Q: The target is ketopantoate hydroxymethyltransferase from Bacillota, possibly one domain of it: MIPITFLEDVADYVDGRITKVVLNGYYEITDFDVKQVREGIINMEYKVHNGAVPLITLIELRDSSNNVISSNNVYVPITTDTIITQTIRVKEG

The starting nanobody, numbered sequentially, is: QVQLQESGGGLVQPGGSLRLSCAASGLLGFILFQGWFRQAPGKEREFVAMIDIPTGPPDYADSVKGRFTISRDNGKNTVYLQMDSLKPEDTAVYYCAALILESTPPGQLEVYYSWGQGTQVTVSS

A model of the two together, with the target as the first chain:
């Protein structure tokens, strides 16, 4: 697929590359409540159930081959069922 | 900011070969793909080849299939374009391009293109 210069096509490409979230290097989420592109922004929402991961310290976005394509250190205690929201903005560099 | 540095351009006779390199430096995030575009005088910039990083298959423009090969160096942020059976119509400035995904303070994710300065390839008798 040839990447193109329109913000929507870049966002669609990036959205297609992201197939899972991995928390703390081990806890995988592939079932998104929201995963959509709008106006050059990729929006993702997913649930973390209470008891699954008590403290999130690392959020990775990975592709279908399990390659890490984003890695962020965080500090998110999970004490109730929680929805996590992440956005990616396409910018002209 | 990510910087892309091309090398390997030059003058070659029809039927000859050249190998271009594109090294990325200053990377604080991830390269999603890296590839090559070219622009001949008076023409629009056109796609040549690209490869998804780290493990995607390569993709090529029809005009270069079978003659050009894109590859990457394992463990480095460098891609190569091997150009064989060169023709006068391959004459152009060749630009490296990469799509970059970075986290910026305070943790906002951004994706953007980075472009090299270009390297001249001339195929002439």
């Amino acid at each position: 697929m040839i990447p193109i210069t329109f913000l929507e096509d870049v966002a669609d490409y990036v959205d297609g590359r992201i197939t899972k979230v991995v928390l703390n290097g081990y806890y995988e989420i592939t079932d998104f409540d929201v995963k959509q592109v709008r106006e050059g922004i990729i929006n993702m929402e997913y649930k973390v159930h209470n008891g699954a991961v008590p403290l999130i310290t690392l959020i990775e976005l990975r592709d279908s081959s399990n390659n890490v394509i984003s890695s962020n250190n965080v500090y998110v205690p999970i004490t109730t069922d929680t929805i996590i929201t992440q956005t990616i903005r396409v910018k002209e560099g | 900011q990510v910087q892309l540095q091309e090398s390997g351009g030059g003058l070659v006779q029809p039927g000859g070969s050249l190998r271009l390199s594109c090294a990325a430096s200053g990377l604080l995030g991830f390269i999603l793909f890296q590839g090559w575009f070219r622009q001949a005088p008076g023409k629009e910039r056109e796609f040549v080849a690209m490869i998804d990083i780290p493990t995607g298959p390569p993709d090529y423009a029809d005009s270069v299939k079978g003659r050009f090969t894109i590859s990457r160096d394992n463990g480095k942020n460098t891609v190569y374009l091997q150009m064989d059976s060169l023709k006068p119509e391959d004459t152009a400035v060749y630009y490296c391009a990469a799509l970059i995904l970075e986290s910026t303070p305070p943790g906002q994710l951004e994706v953007y293109y980075s472009w090299g300065q270009g390297t001249q390839v001339t195929v002439s008798s």

All structures and binding effects here come from computation, not measurement.

The first candidate is F30T/Y113F. Binder F30, in CDR1, lies along target V68 to S71, and binder Y113, in CDR3, touches target V10. What happens?

A: It ranks worse than the start. F113 adds target F6, but T30 reaches only target I69, bonding to its backbone. Losing the broad ring at 30 may outweigh the gain.

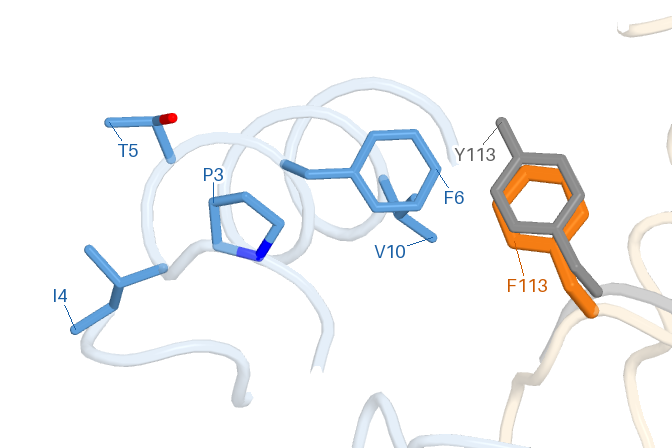
Y113F near target F6 and V10, with the old side chain gray, the new orange and the target blue. Each close-up shows one of several predicted models, with close polar atoms joined by dashes; some don't hold up in repeat predictions, and the text doesn't count them.

Q: What about F30H/L32M/D52E? Besides F30's patch, this involves target Y13, which L32 and D52 both contact.

A: It is a far poorer predicted binder. No reliable pose emerges, so contacts cannot explain why.

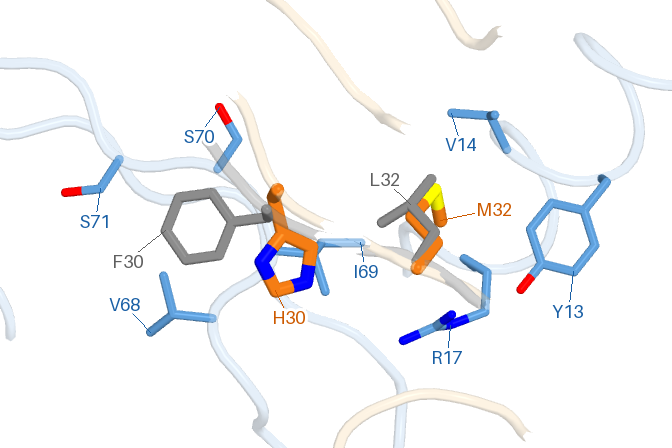
L32M and F30H overlaid on the earlier pose, near target Y13 and I69.

Q: In P54T/V111Q/Y113I, P54 meets target N67, Y113 meets V10, and V111 sits among target V10, V14, I88 and V90.

A: This is far inferior by the score, and its placement is uncertain. Polar glutamine may suit that greasy hollow badly.

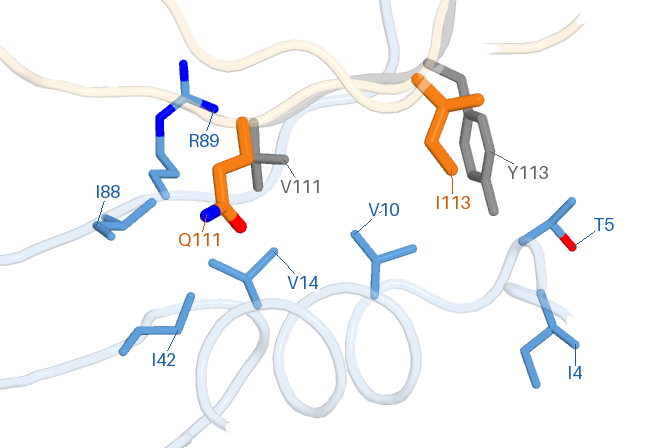
V111Q and Y113I overlaid on the earlier pose, near target V10, V14 and I88.

Q: And D52F/I53G/D59T/L109I? D52 hydrogen-bonds to target Y13, I53's backbone to R17, and L109's to R89. Binder D59 has no lasting partner.

A: The set is predicted to be very harmful. Without a dependable pose, the cause stays open.

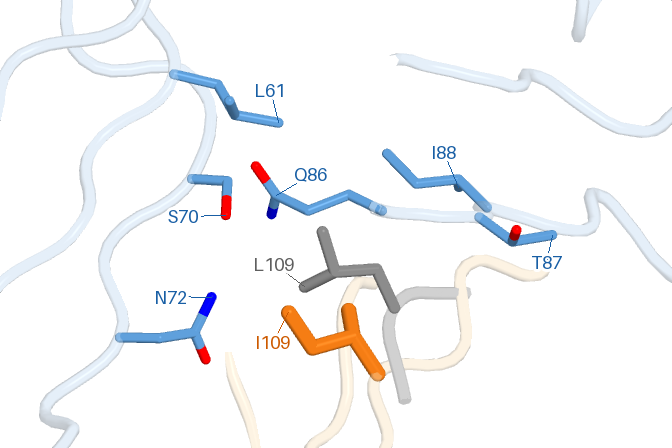
L109I near target L61 and I88.

Q: F30I/V111A shrinks the residues on the target's V68 to S71 stretch and in its V14 hollow.

A: It ranks worse. I30 holds only target I69. A111 keeps the backbone bonds to target R89 and K91, but its side chain touches only V90. Either loss could matter.

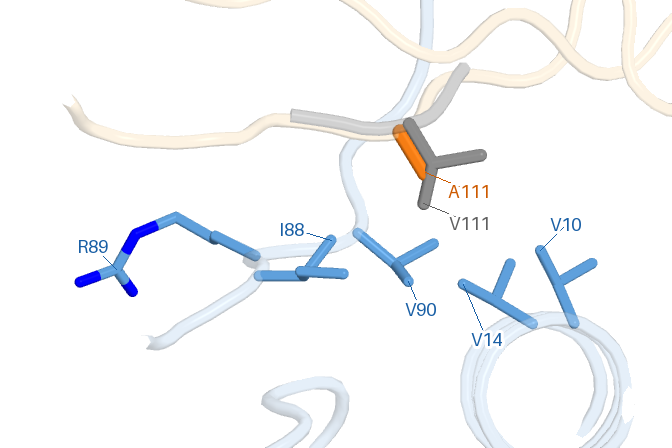
V111A near target V14, I88 and V90.

Q: How does L32Y/F33R/L101Y fare? L32 and F33 rest against target Y13, and L101 against I88.

A: It is a much poorer predicted binder. The tyrosines add hydrogen bonds to target I69, S70 and N72, and R33 still meets Y13, but binder V111 loses target V10 and V90. The larger residues may disturb the fit.

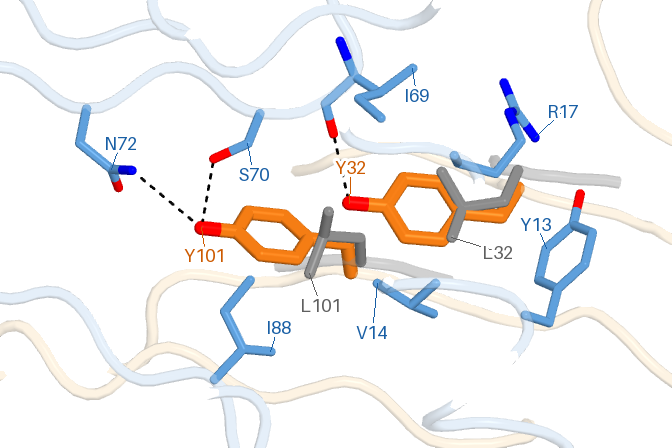
L32Y and L101Y near target Y13, I69 and N72.

Q: Next is G107F/V111A/Y113F. G107 has no regular partner, V111 occupies the hollow, and Y113 touches target V10.

A: It ranks better and becomes the incumbent. F107 covers target I59, V74, I84 and Q86 and pairs backbones with T87, apparently extending CDR3 along the target's strand. A111 gives up contacts, while F113 reaches target I2 and F6. Covering fresh hydrophobic surface probably helps, though no edit is isolated.

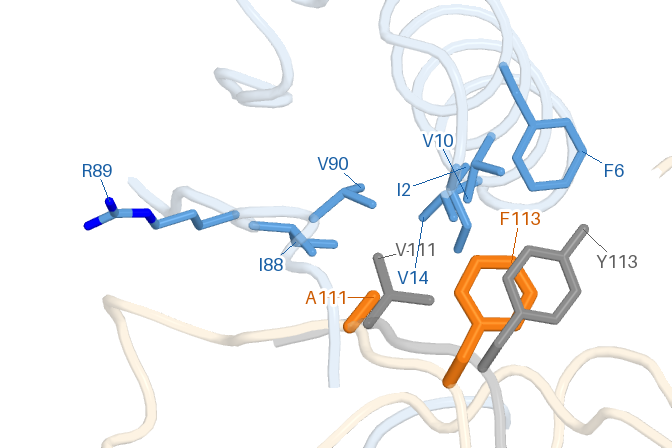
V111A and Y113F near target I2, F6, V10 and V90.

Q: Then I53V/T55N/F107R/Y112P? I53 bonds to target R17 and T55 to N67, F107 covers the I59 patch, and Y112 leans on target K91.

A: That is far inferior to the incumbent by the score. R107 keeps the backbone pairing but leaves the patch, plausibly because a charged group suits it poorly. N55 loses its bond, and P112 only grazes the target.

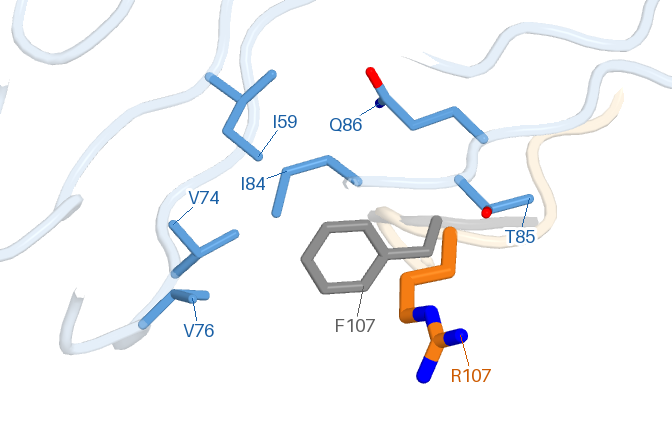
F107R near target I59, V74 and I84.

Q: In P54H/T55V/S103A/P105G, P54 and T55 contact target N67, S103 skims S70 to N72, and P105 has no consistent partner.

A: These edits are predicted to be helpful and are carried forward. H54 stays on target N67, V55 meets R17, and both A103 and G105's backbone engage N72. Glycine may let the loop settle, since F107 gains target V76 and L109 gains L61.

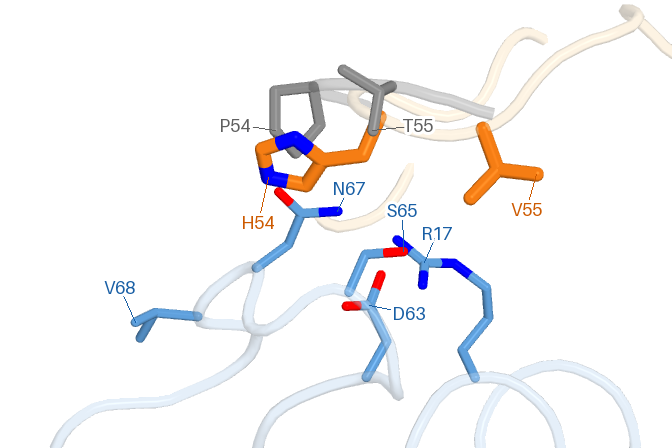
T55V and P54H near target R17 and N67.

Q: What of F30I/H54L/A111V? F30 now just brushes target I69 and S71, H54 touches N67, and A111 touches V90.

A: It ranks far worse. I30 meets target I69, L54 shifts to R17, and V111 regains V14 and I88. Binder L32 loses target V14 and I69, which suggests that the neighbouring loops fit less well.

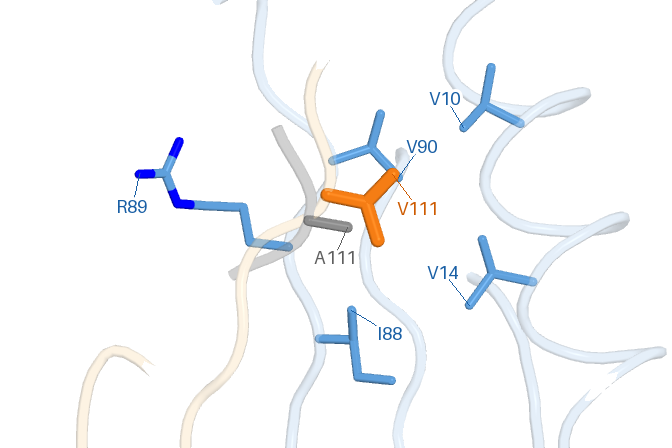
A111V near target V14, I88 and V90.

Q: F33L/P57I alters one residue against target Y13 and another with no stable contact.

A: This is a better predicted binder and the new incumbent. L33 keeps target Y13, and I57 finds no partner. Binder D52 closes on Y13 and framework F37 reaches target I2, so the benefit may be indirect.

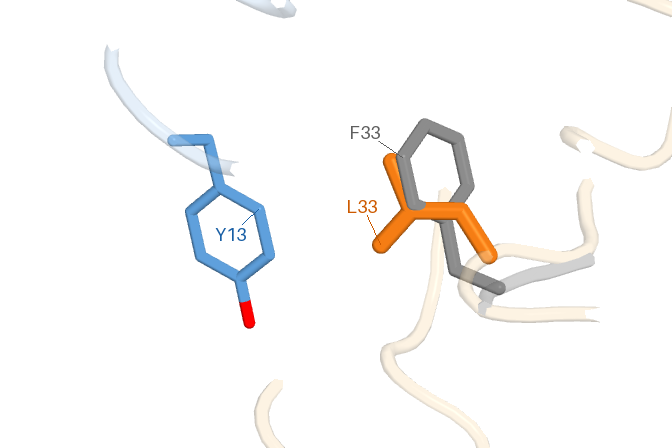
F33L beside target Y13.

Q: And F30L/L32V/L101T/A111Y? F30 again spans target V68 to S71, L32 touches V14, L101 touches I69 and S70, and A111 touches V90.

A: The combination is predicted to be very harmful. Y111 spreads to target V14, I69 and I88, but L30 disengages, V32 scarcely reaches I69, and T101 retains only S70. Weaker coverage around I69 is a plausible cause.

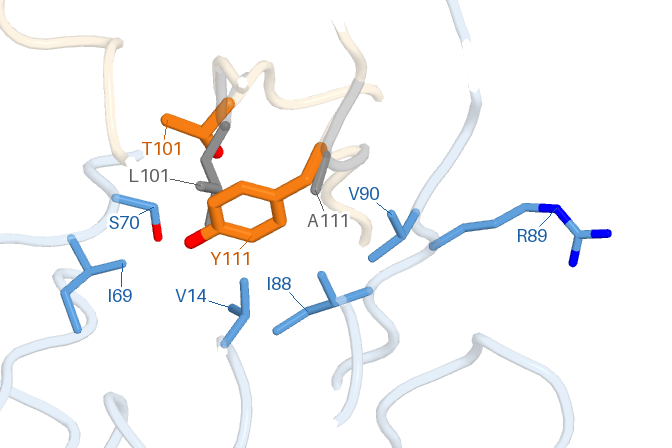
A111Y and L101T near target V14, I69 and S70.

Q: What about just F30I/A111V, starting from those same contacts?

A: It is far inferior by the score. I30 keeps most of the ring's partners and V111 refills the hollow, though binder L32, F47 and D52 lose contacts. The contacts do not clearly explain so large a drop, nor separate the edits.

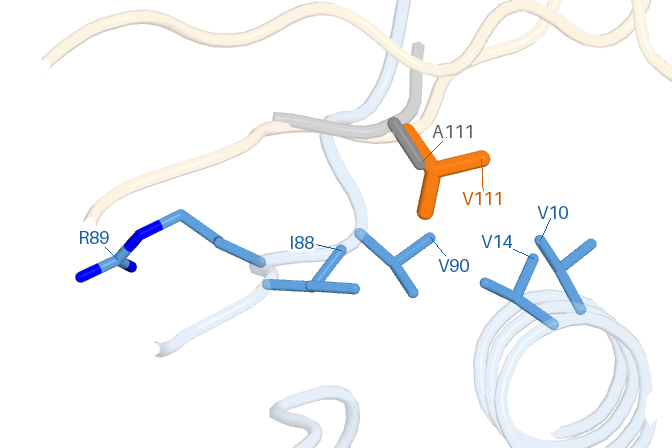
A111V near target V10, V14 and I88.

Q: In L32F/H54Y/V55D/F113K, the old residues touch, respectively, target V14, N67, R17, and a patch of I2, F6, L7, V10 and E92.

A: It ranks much worse. F32 and Y54 gain contacts, but D55 loses target R17 and K113 retains only F6 and V10. Framework F37 and F47 also lose target I2 and F6, so lysine may disrupt a shared hydrophobic cluster.

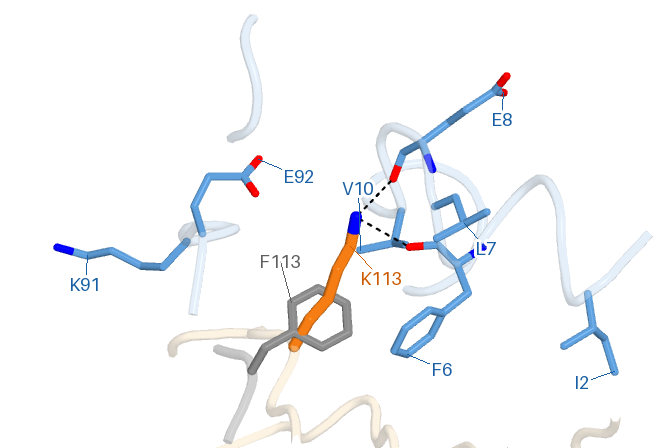
F113K near target I2, F6, L7 and V10.

Q: Now L99W/G105S/P106S/Y112G. L99 touches target V10, the backbones of G105 and P106 bond to N72, and Y112 lies on K91.

A: It is a poorer predicted binder. W99 adds target V14 and V90, and the serines keep the N72 bonds. However, G112 nearly loses target K91, and L109 and A111 shed side-chain contacts, perhaps because CDR3 loosens.

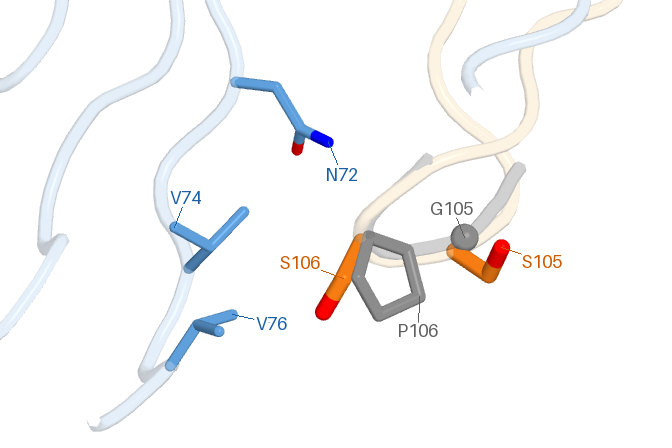
P106S and G105S near target N72 and V74.

Q: F30L/L99W/F107K/F113W replaces the rings on the target's I69, I59 and F6 patches, and the leucine on V10.

A: It ranks far worse. W99 adds target V14, but L30 detaches, K107 keeps only its backbone pairing, and W113 loses target V10 and E92. Like arginine, lysine at 107 seems unsuited to covering hydrophobic surface.

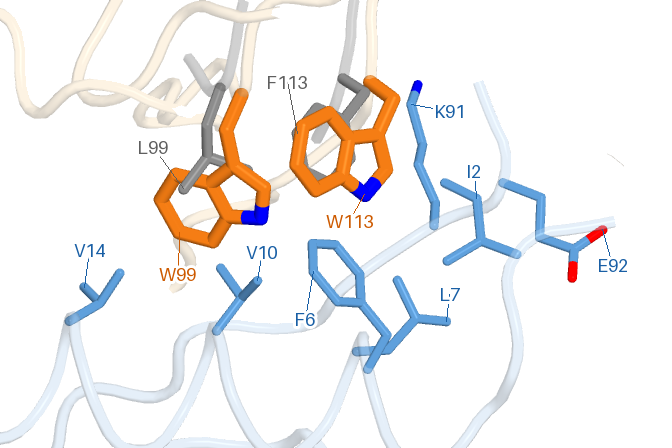
F113W and L99W near target F6, V10 and V14.

Q: And L99P/F107W? L99 sits on target V10, and F107 on I59, V76, I84 and Q86.

A: The pair is predicted to be harmful. W107 keeps that patch and adds target I56, but P99 hardly reaches V10, and binder L101 and F113 lose contacts. Proline may distort the base of CDR3, so tryptophan need not be responsible.

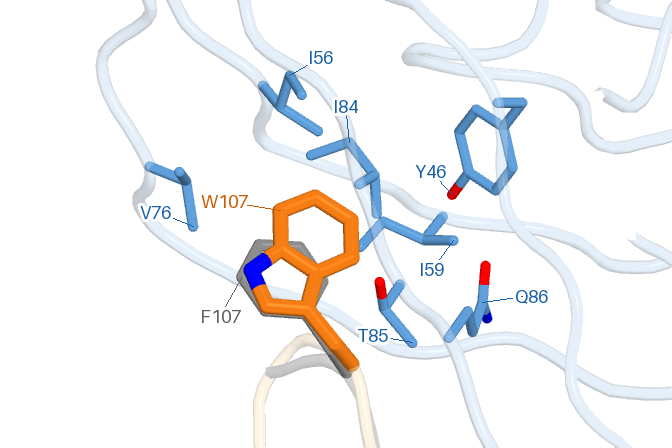
F107W near target I56, I59, V76 and I84.

Q: In L101I/A111M, L101 touches target I69 and S70, and A111 touches V90.

A: It is predicted to be harmless but ranks about level, so the incumbent stays. M111 reaches target A11, V14 and I88, and I101 moves to V14, while binder F30 loses target I69 to S71. Gains and losses may cancel.

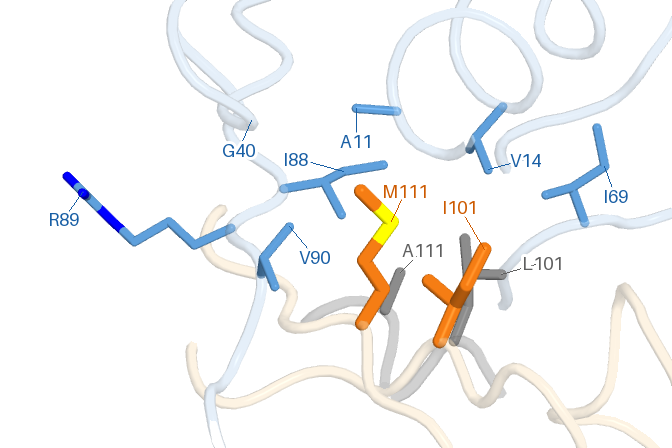
A111M and L101I near target A11, V14 and I88.

Q: Which design is best overall?

A: The one carrying F33L/P54H/T55V/P57I/S103A/P105G/G107F/V111A/Y113F. It is a far better predicted binder than the start, with a confidently modelled interface: QVQLQESGGGLVQPGGSLRLSCAASGLLGFILLQGWFRQAPGKEREFVAMIDIHVGIPDYADSVKGRFTISRDNGKNTVYLQMDSLKPEDTAVYYCAALILEATGPFQLEAYFSWGQGTQVTVSS

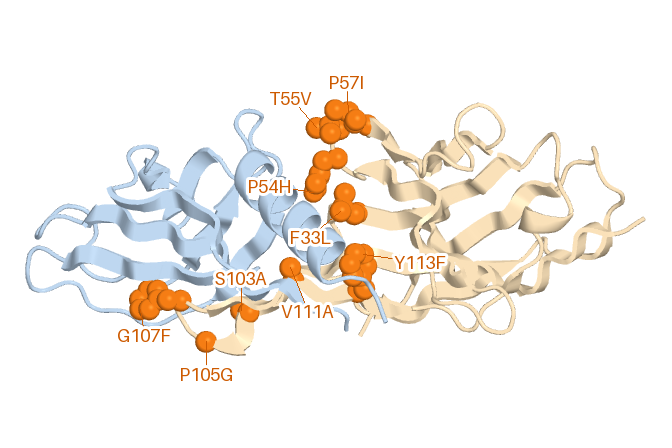
The final complex, target pale blue and binder pale orange, with changed side chains as orange spheres.

Q: What does this target want from a binder?

A: The predictions favor a CDR3 whose backbone, at 107, 109 and 111, pairs with target T87, R89 and K91, with hydrophobic side chains at each end. Binder F107 covers the target's I59, V76 and I84, while F113 and the framework aromatics cover its I2 and F6. Binder F30 lies along target V68 to S71, and every candidate replacing it ranks worse, though always with other edits.

Smaller residues at 103 and 105 appear to suit target N72. Binder D52 pairs with target Y13 and R17, and E110 with K91. Alanine suffices at 111, and methionine is tolerated alongside L101I.

The predictions disfavor candidates with charge at 107 or 113, proline at 99, or proline or glycine at 112. Since the edits come in groups, these preferences remain inferences, and extra contacts at one position often accompany losses elsewhere.